# Side-chain replacements in a minibinder against a Notoacmeibacter SIMPL domain-containing protein

The starting design is a 71-residue minibinder that sits against its target, a SIMPL domain-containing protein from Notoacmeibacter, mainly through its first strand and second helix.

Target sequence: MPRMALPLVLAAGFAVATSGPAVSQESEKPHIAVTAEGSATVVPDMAVTQFTVLREAPDTVEAMEDANQAMADVIEAMKGFGIAERDLQTAGFNVRPIYDHRRREPVDGSEPEGPRITGYAVSNTLTVRIRDLAKTGEVLTKAVELGVSADGNIQLTTAEPQAIIDEARRDAVEQAMAKAKTLAEAAGVSLGPIMSLSEGSYSRPPVPMARMEMAMADQGSAVPIEAGENEYTVNVTLKIAIDQPTD

Starting binder: NNDNLPENQIPNRIAKEKDGSLDVLIEGFGHYKGPPEEIEDFVDRVEEKIEPLPMTARVLRPILDSLRKLN

Predicted starting complex, target first:
Amino acid sequence: MPRMALPLVLAAGFAVATSGPAVSQESEKPHIAVTAEGSATVVPDMAVTQFTVLREAPDTVEAMEDANQAMADVIEAMKGFGIAERDLQTAGFNVRPIYDHRRREPVDGSEPEGPRITGYAVSNTLTVRIRDLAKTGEVLTKAVELGVSADGNIQLTTAEPQAIIDEARRDAVEQAMAKAKTLAEAAGVSLGPIMSLSEGSYSRPPVPMARMEMAMADQGSAVPIEAGENEYTVNVTLKIAIDQPTD
Amino acid sequence: NNDNLPENQIPNRIAKEKDGSLDVLIEGFGHYKGPPEEIEDFVDRVEEKIEPLPMTARVLRPILDSLRKLN
Repeated sequence: MPRMALPLVLAAGFAVATSGPAVSQESEKPHIAVTAEGSATVVPDMAVTQFTVLREAPDTVEAMEDANQAMADVIEAMKGFGIAERDLQTAGFNVRPIYDHRRREPVDGSEPEGPRITGYAVSNTLTVRIRDLAKTGEVLTKAVELGVSADGNIQLTTAEPQAIIDEARRDAVEQAMAKAKTLAEAAGVSLGPIMSLSEGSYSRPPVPMARMEMAMADQGSAVPIEAGENEYTVNVTLKIAIDQPTD
Repeated sequence: NNDNLPENQIPNRIAKEKDGSLDVLIEGFGHYKGPPEEIEDFVDRVEEKIEPLPMTARVLRPILDSLRKLN
């Protein structure tokens, strides 16, 4: 400090300049933090289904050969519908014994025998993505004609969901900005620049068509609900700076 | 992969038994066990149930049409 008069003036200026370095990172600046959920809906255009190949025989080699042939026939038929290999997925074989649990009365009055193995069951599962819903019936019935079963769920989904997810993203950001605006107005402050914007995990409640329709019918409800649209949701977290008035 | 995949599902079993009979279960819509040539009444009942449900009909009607053809 060269002079007392100069330090007094500079000390006031320096005190103001040096007393304010409390925050040099955006996370410490005054801000509003909100979380919002955006959503979009789409009519599904793809079905995913499962076919079970199950063959039983007294001999494991025979059961495996029968199951392998049936799976090959189904896969060939699916390819004949124009279903690409990427849309066909198999699980590995499962082999289990078949037991006869019936009690048999021994001729000599001894204790009944325990369960006997009477054969073997070989199973395998084929998952099929059907990108043309109009073909779903022919695909299913062809598999059944080839001696396999359509078991499990027909899942309705979207083959190319990216555009709908992007729509949900835009809605999520819009909702977050609207929340921040409402909070700023109520607090008497102005919004500044965005400090951070991050996307969280997606979430949606599952709404199976058959289960939803069954529940309404059981209750005697008069209102049928179209349960075919898929909803995509996106969560975002927004931190946005605020400017406080000095008065 | 799609982290936000919807789970619209129709639980079902459709099988042809060794004796040629069908076992058709569509949860929420009914269960048929019998010969393929006698399935018409079941298919008609399911079609009535899906009439007010256009999206459900887009999926199930092709299946029902194909079931009629399994004679």

Binder residues Asn8, Ile10, Asn12 and Ile14 pair, backbone to backbone, with the target strand that runs from Ala150 to Leu156. Alongside, binder Pro62, Ile63, Ser66 and Leu70 lie against the target helix spanning Ala134 to Glu145, while binder Met55 reaches the target loops around Pro44 and Glu226. All structures and effects on binding described here are computed, not measured.

Each trial alters the template, meaning the best design up to that point.

## 1. Q9S

Binder Gln9, in the first strand, hydrogen-bonds to target Asn153 and rests against both it and Gln155. With serine, the design ranks better and becomes the template.

Ser9 keeps both neighbors but gives up the hydrogen bond, which therefore appears dispensable. Elsewhere, binder Thr56 gains a hydrogen bond to the backbone of target Ile225, so the shorter side chain may let the binder settle more favorably.

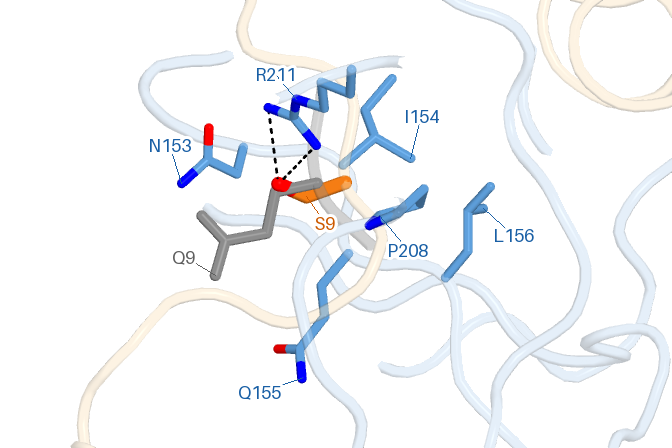
Q9S beside target Asn153 and Gln155, with the old side chain in gray, the new one in orange and target residues in blue. Only one of the repeated predictions is pictured each time, with dashes for its possible hydrogen bonds; some don't hold up in repeat predictions, and the text doesn't count them.

## 2. R13E+F29I

In the template, Arg13 of the first strand only grazes target Ala150 and Asp151, and Phe29 of the binder's third strand leans on target Pro224. The double variant scores far below the template and is discarded.

It has no reliably predicted placement on the target. Repulsion between the new glutamate and target Asp151 is plausible, as is the loss of aromatic packing on the proline, but this trial cannot separate them.

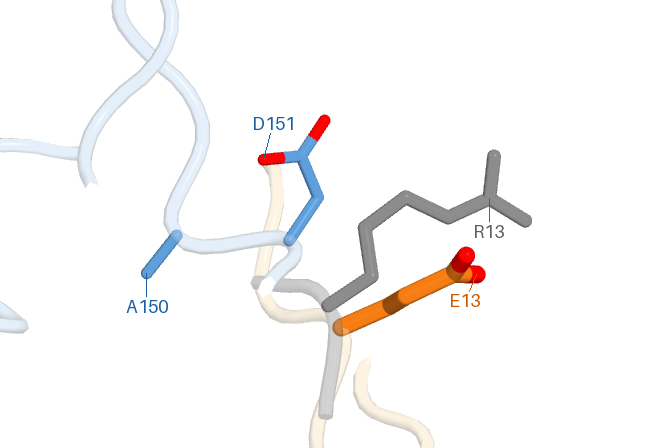
R13E with target Ala150 and Asp151.

## 3. N4S

Asn4 lies in the binder's N-terminal loop and, although it meets target Arg204 in the starting design, has no persistent partner in the template. Predicted affinity is essentially unchanged, and Asn4 stays.

Ser4 is equally unengaged, which probably explains why exchanging one small polar side chain for another matters little.

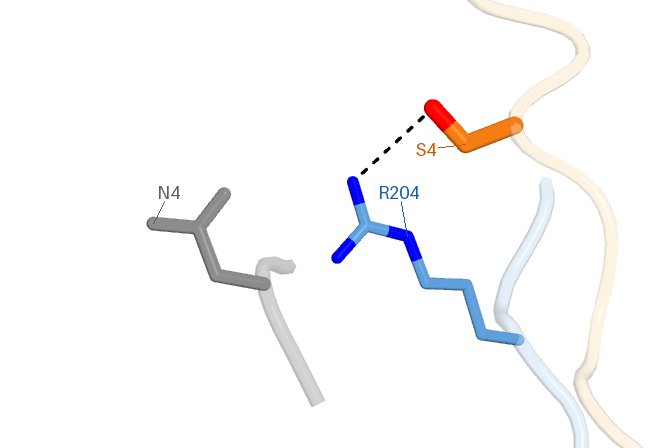
N4S near target Arg204, with the old binder superimposed on the new pose.

## 4. R13E

This replacement reverses the charge of binder Arg13, at the fringe of target Ala150 and Asp151, while leaving binder Phe29 intact. Predicted affinity decreases sharply, and the template keeps its arginine.

Again no dependable binding arrangement emerges. R13E is thus enough to account for trial 2, leaving the effect of F29I unknown. Arg13 forms a salt bridge with target Asp151 in the starting design, and a carboxylate in its place likely repels that aspartate right beside the paired strands.

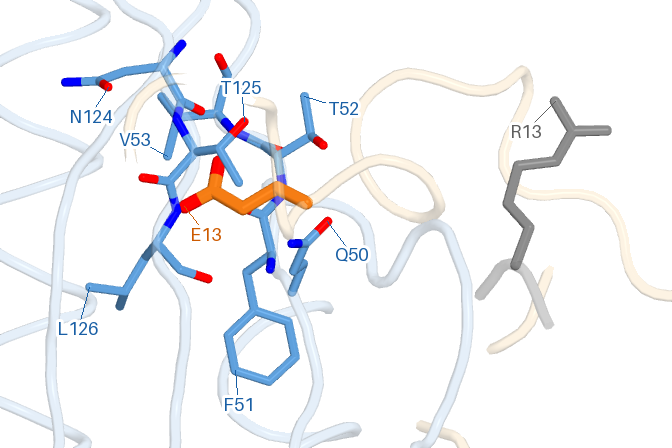
R13E with the variant overlaid on the earlier design's pose, showing target Gln50 to Val53 and Asn124 to Leu126.

## 5. R58A

Arg58, in the binder's second helix, donates a hydrogen bond to the backbone of target Pro44. The alanine variant ranks worse and is set aside.

Ala58 makes no lasting contact with the target. A methyl group has neither the reach nor the donor groups of arginine, so the helix probably loses a useful tie to this target loop.

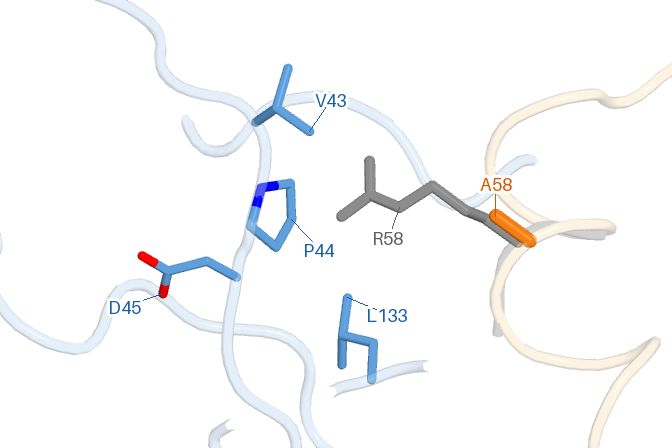
R58A with target Val43, Pro44, Asp45 and Leu133.

## 6. G28V

Gly28 sits in a binder loop that skims target Ala222, Val223 and Pro224. With valine the design scores far below the template, so glycine remains.

The variant cannot be placed on the target with any certainty, leaving no contacts to interpret. A branched side chain may crowd the target loop, or the binder loop may need backbone angles that glycine adopts easily and valine does not.

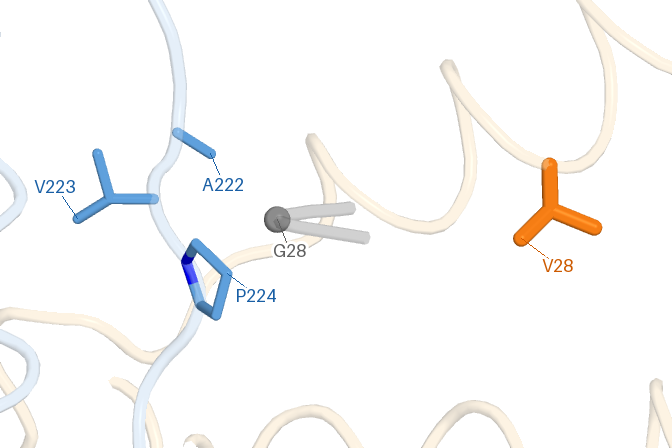
G28V near target Ala222, Val223 and Pro224, with the variant overlaid on the earlier design's pose.

## 7. I10F

Binder Ile10 pairs through its backbone with target Ile154, midway along the first strand. Phenylalanine decreases predicted affinity and is not adopted.

The backbone bond survives, but binder Phe29 leaves target Pro224, and binder Thr56 loses its hydrogen bonds to the backbone of target Ile225 and Ala227. The bulkier ring seems to be accommodated at the expense of the fit against that target loop.

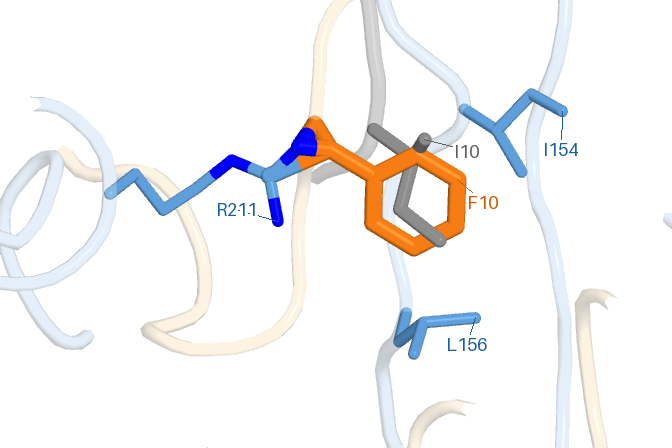
I10F with target Ile154, Leu156 and Arg211.

## 8. N12L

Binder Asn12 makes a backbone hydrogen bond with target Gly152 and lies against target Ile154. The leucine variant scores above the template and takes its place.

Leu12 has the same partners, so the gain probably comes from the character of the contact. A polar amide pays to shed water beside an isoleucine side chain, which offers no hydrogen bond in return, whereas leucine supplies a matching nonpolar surface of similar shape.

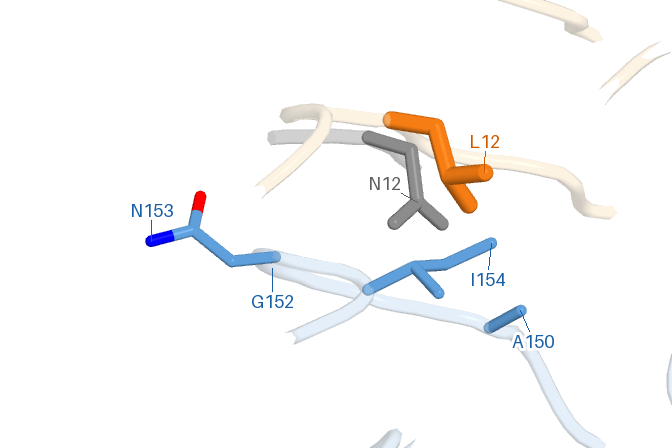
N12L with target Ala150, Gly152, Asn153 and Ile154.

## 9. E7P+L53Y

Glu7, at the start of the binder's first strand, has only glancing contacts with target Gln155, Arg204, Pro206, Pro208 and Arg211. Binder Leu53, in a loop, rests on target Pro224, Ile225 and Glu226. The pair ranks about level with the template, and neither replacement is kept.

Pro7 just brushes target Pro206, while Tyr53 retains target Pro224 and Glu226 but not Ile225. Both positions may be tolerant, although opposing effects could also cancel.

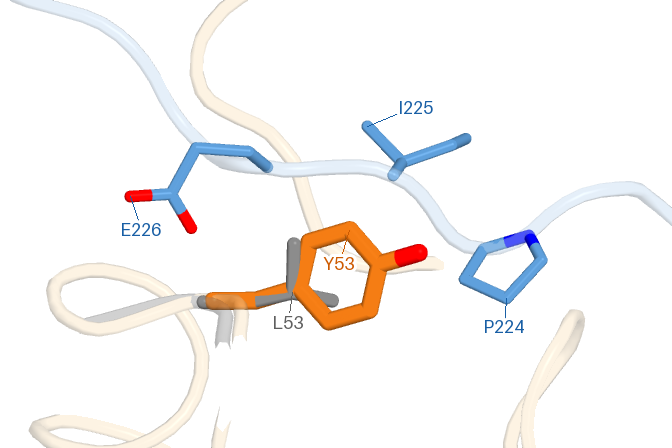
L53Y with target Pro224, Ile225 and Glu226.

## 10. T56Y

Thr56, early in the binder's second helix, hydrogen-bonds to target Glu226 through both backbone and side chain, and also to the backbone of target Ala227. Tyrosine ranks worse, leaving the template as it is.

Tyr56 finds no stable partner and the binder shifts. Binder Met55 gains contact with target Leu156, but binder Asn8 loses its bond to target Gly228, and binder Leu53 leaves target Pro224 and Glu226. Tyrosine probably holds its hydroxyl too far out to reproduce threonine's short-range bonds.

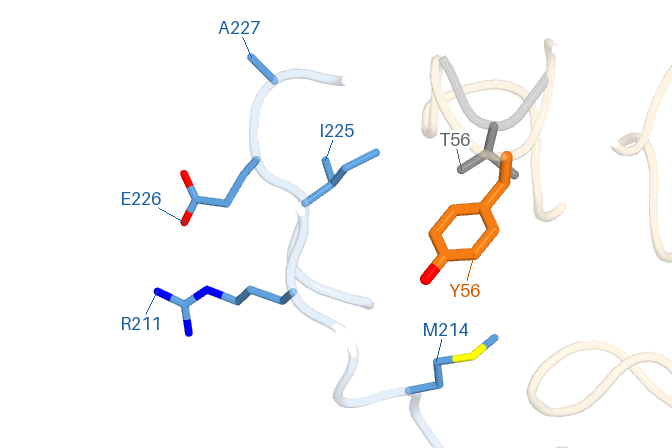
T56Y with target Ile225, Glu226 and Ala227.

## 11. N1M+N8L

Binder Asn1 has no regular contact with the target. Binder Asn8 pairs with and lies against target Leu156, and hydrogen-bonds to target Asn230 and the backbone of Ala227 and Gly228. Predicted affinity increases, and both replacements enter the template.

Met1 remains free, while Leu8 keeps only the pairing and packing with target Leu156. The binder repositions, so that its Glu7 meets target Pro44 and Thr157 and forms a backbone bond with Leu156. Meanwhile, binder Ser9 parts from target Asn153, and binder Val59 from target Leu156. Nonpolar packing and longer strand pairing may outweigh the lost bonds, though neither replacement is tested alone.

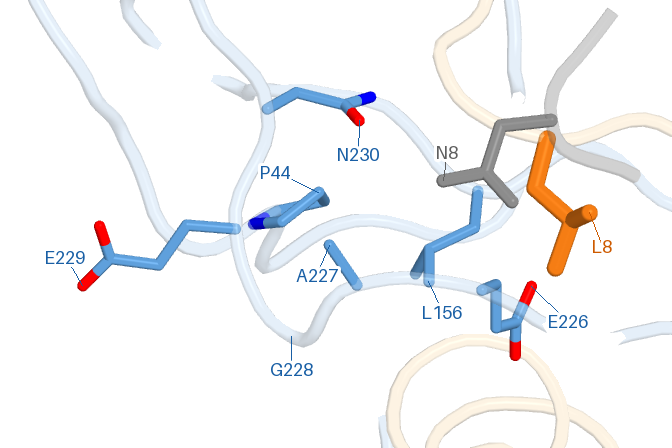
N8L with target Pro44, Leu156 and Glu226 to Asn230.

## 12. K16I

Lys16, toward the end of the binder's first strand, is only marginally in contact with target Val144. The isoleucine variant scores on a par with the template and is not carried forward.

Ile16 does settle against target Val144, while binder Glu7 loses a hydrogen bond to the backbone of target Thr158. The added contact may be too peripheral to matter, or may be offset by that loss.

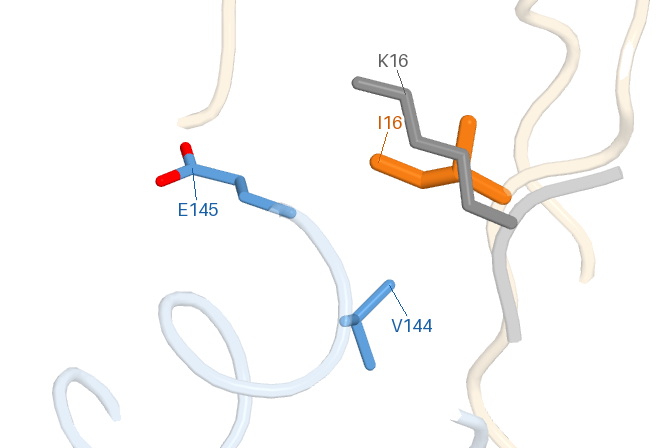
K16I with target Val144 and Glu145.

## 13. L12M

Binder Leu12 sits against target Ile154 and pairs with the backbone of target Gly152. Methionine leaves predicted affinity about where it is, so leucine stays.

Met12 preserves both contacts and extends to target Leu140, while binder Ile63 loses contact with target Gly137. Taken with trial 8, this suggests that nonpolar character matters more here than extra reach.

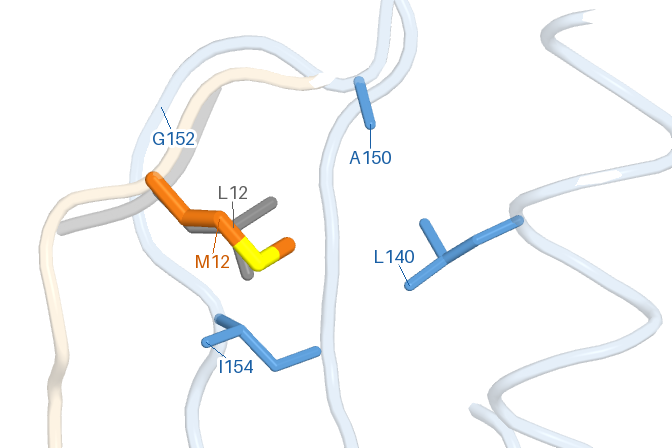
L12M with target Leu140, Gly152 and Ile154.

## 14. I63Q

Ile63, in the binder's second helix, fits against Thr136, Gly137 and Leu140 of the target helix. The glutamine variant ranks far worse and is dropped.

Gln63 hardly engages those residues, and the binder moves. Its Pro6 leaves target Gln155, and its Glu7 loses both target Pro44 and the backbone bond to Leu156. A polar amide probably suits this largely nonpolar patch poorly, with effects that spread to the strand.

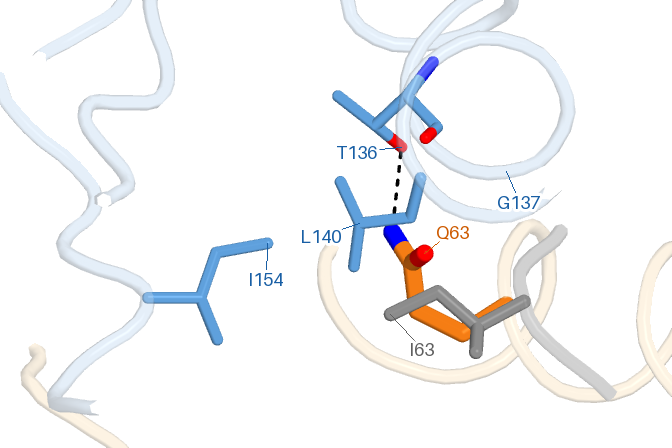
I63Q with target Thr136, Gly137, Leu140 and Ile154.

## 15. E7D

Binder Glu7 now pairs with target Leu156, lies against target Pro44, Thr157, Asn230 and Tyr232, and hydrogen-bonds to Thr157, Thr158 and Tyr232. Aspartate ranks about the same, and the template retains glutamate.

Asp7 keeps the backbone pairing and the packing against target Pro44 and Asn230. It hydrogen-bonds to target Thr158 and Asn230 and forms a salt bridge with Arg204, apparently trading one polar network for another of similar value.

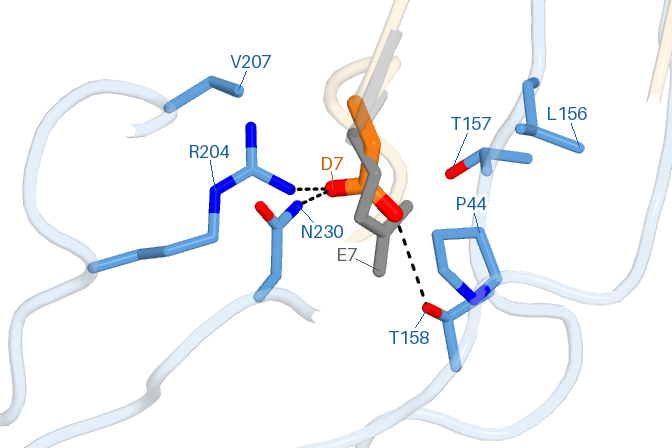
E7D with target Pro44, Leu156, Thr158, Arg204 and Asn230.

## 16. K16M

Binder Lys16, still at the margin of target Val144, is exchanged for an unbranched nonpolar residue. Predicted affinity shows no clear change, and lysine remains.

Met16 rests on target Val144, as isoleucine does. Two differently shaped side chains make this contact without benefit, suggesting that it adds little.

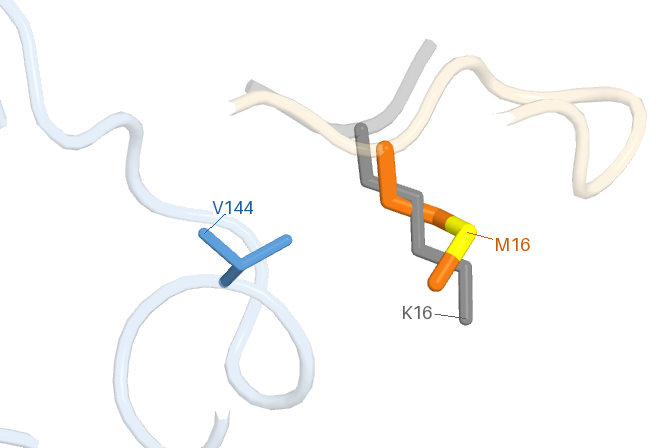
K16M with target Val144.

## 17. N2M

Asn2, in the binder's N-terminal loop, has no consistent partner on the target. The methionine variant scores level with the template, which is retained.

Met2 reaches target Tyr202. Methionine often pairs well with aromatic rings, but the cost of ordering a loose terminus may cancel any gain.

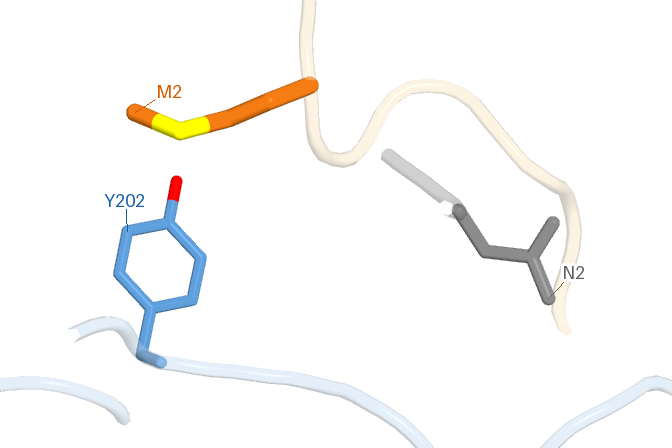
N2M near target Tyr202, with the old binder superimposed on the new pose.

## 18. I63V

Binder Ile63, seated on target Thr136, Gly137 and Leu140, is shortened by one carbon. The ranking is much the same, and isoleucine stays.

Val63 touches those residues and target Ile154 only lightly. Since glutamine also loosens these contacts yet ranks far worse, a branched nonpolar side chain appears to matter more than tight packing.

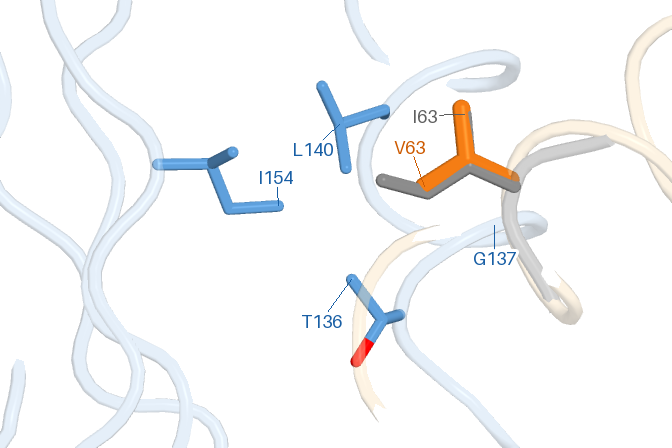
I63V with target Thr136, Gly137, Leu140 and Ile154.

## The final design and what the target favors

The best design is the template from trial 11, N1M+N8L+Q9S+N12L. It ranks far better than the starting design, and its interface is predicted with confidence.

Final binder: MNDNLPELSIPLRIAKEKDGSLDVLIEGFGHYKGPPEEIEDFVDRVEEKIEPLPMTARVLRPILDSLRKLN

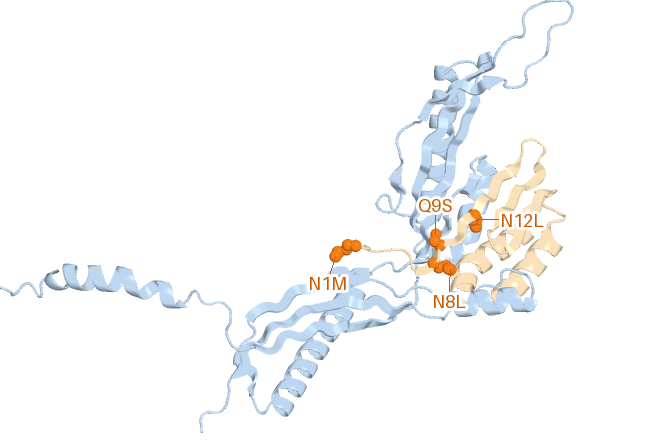
The whole final complex, with the target in pale blue, the binder in pale orange and side chains that differ from the start as orange spheres.

The predictions favor a binder strand that pairs with target Ala150 to Leu156 through positions 7, 8, 10, 12 and 14. Along it, they prefer leucine or methionine at 12 against target Ile154, serine over glutamine at 9, and arginine at 13 facing target Asp151. Leucine at 8, against target Leu156, is favored in combination with binder Met1, and either acidic residue serves at 7.

On the binder's second helix, the predictions favor threonine at 56 for close hydrogen bonds to target Glu226, arginine at 58 to reach the backbone of target Pro44, and isoleucine or valine at 63 against the target helix. Binder Ile14 and Met55 also sit in the interface, but are never varied.

Extra nonpolar contacts at binder positions 2 and 16 bring no predicted gain. The replacements to avoid are bulky aromatics at 10 and 56, alanine at 58 and, with the largest predicted losses, glutamate at 13, valine in place of Gly28 and glutamine at 63.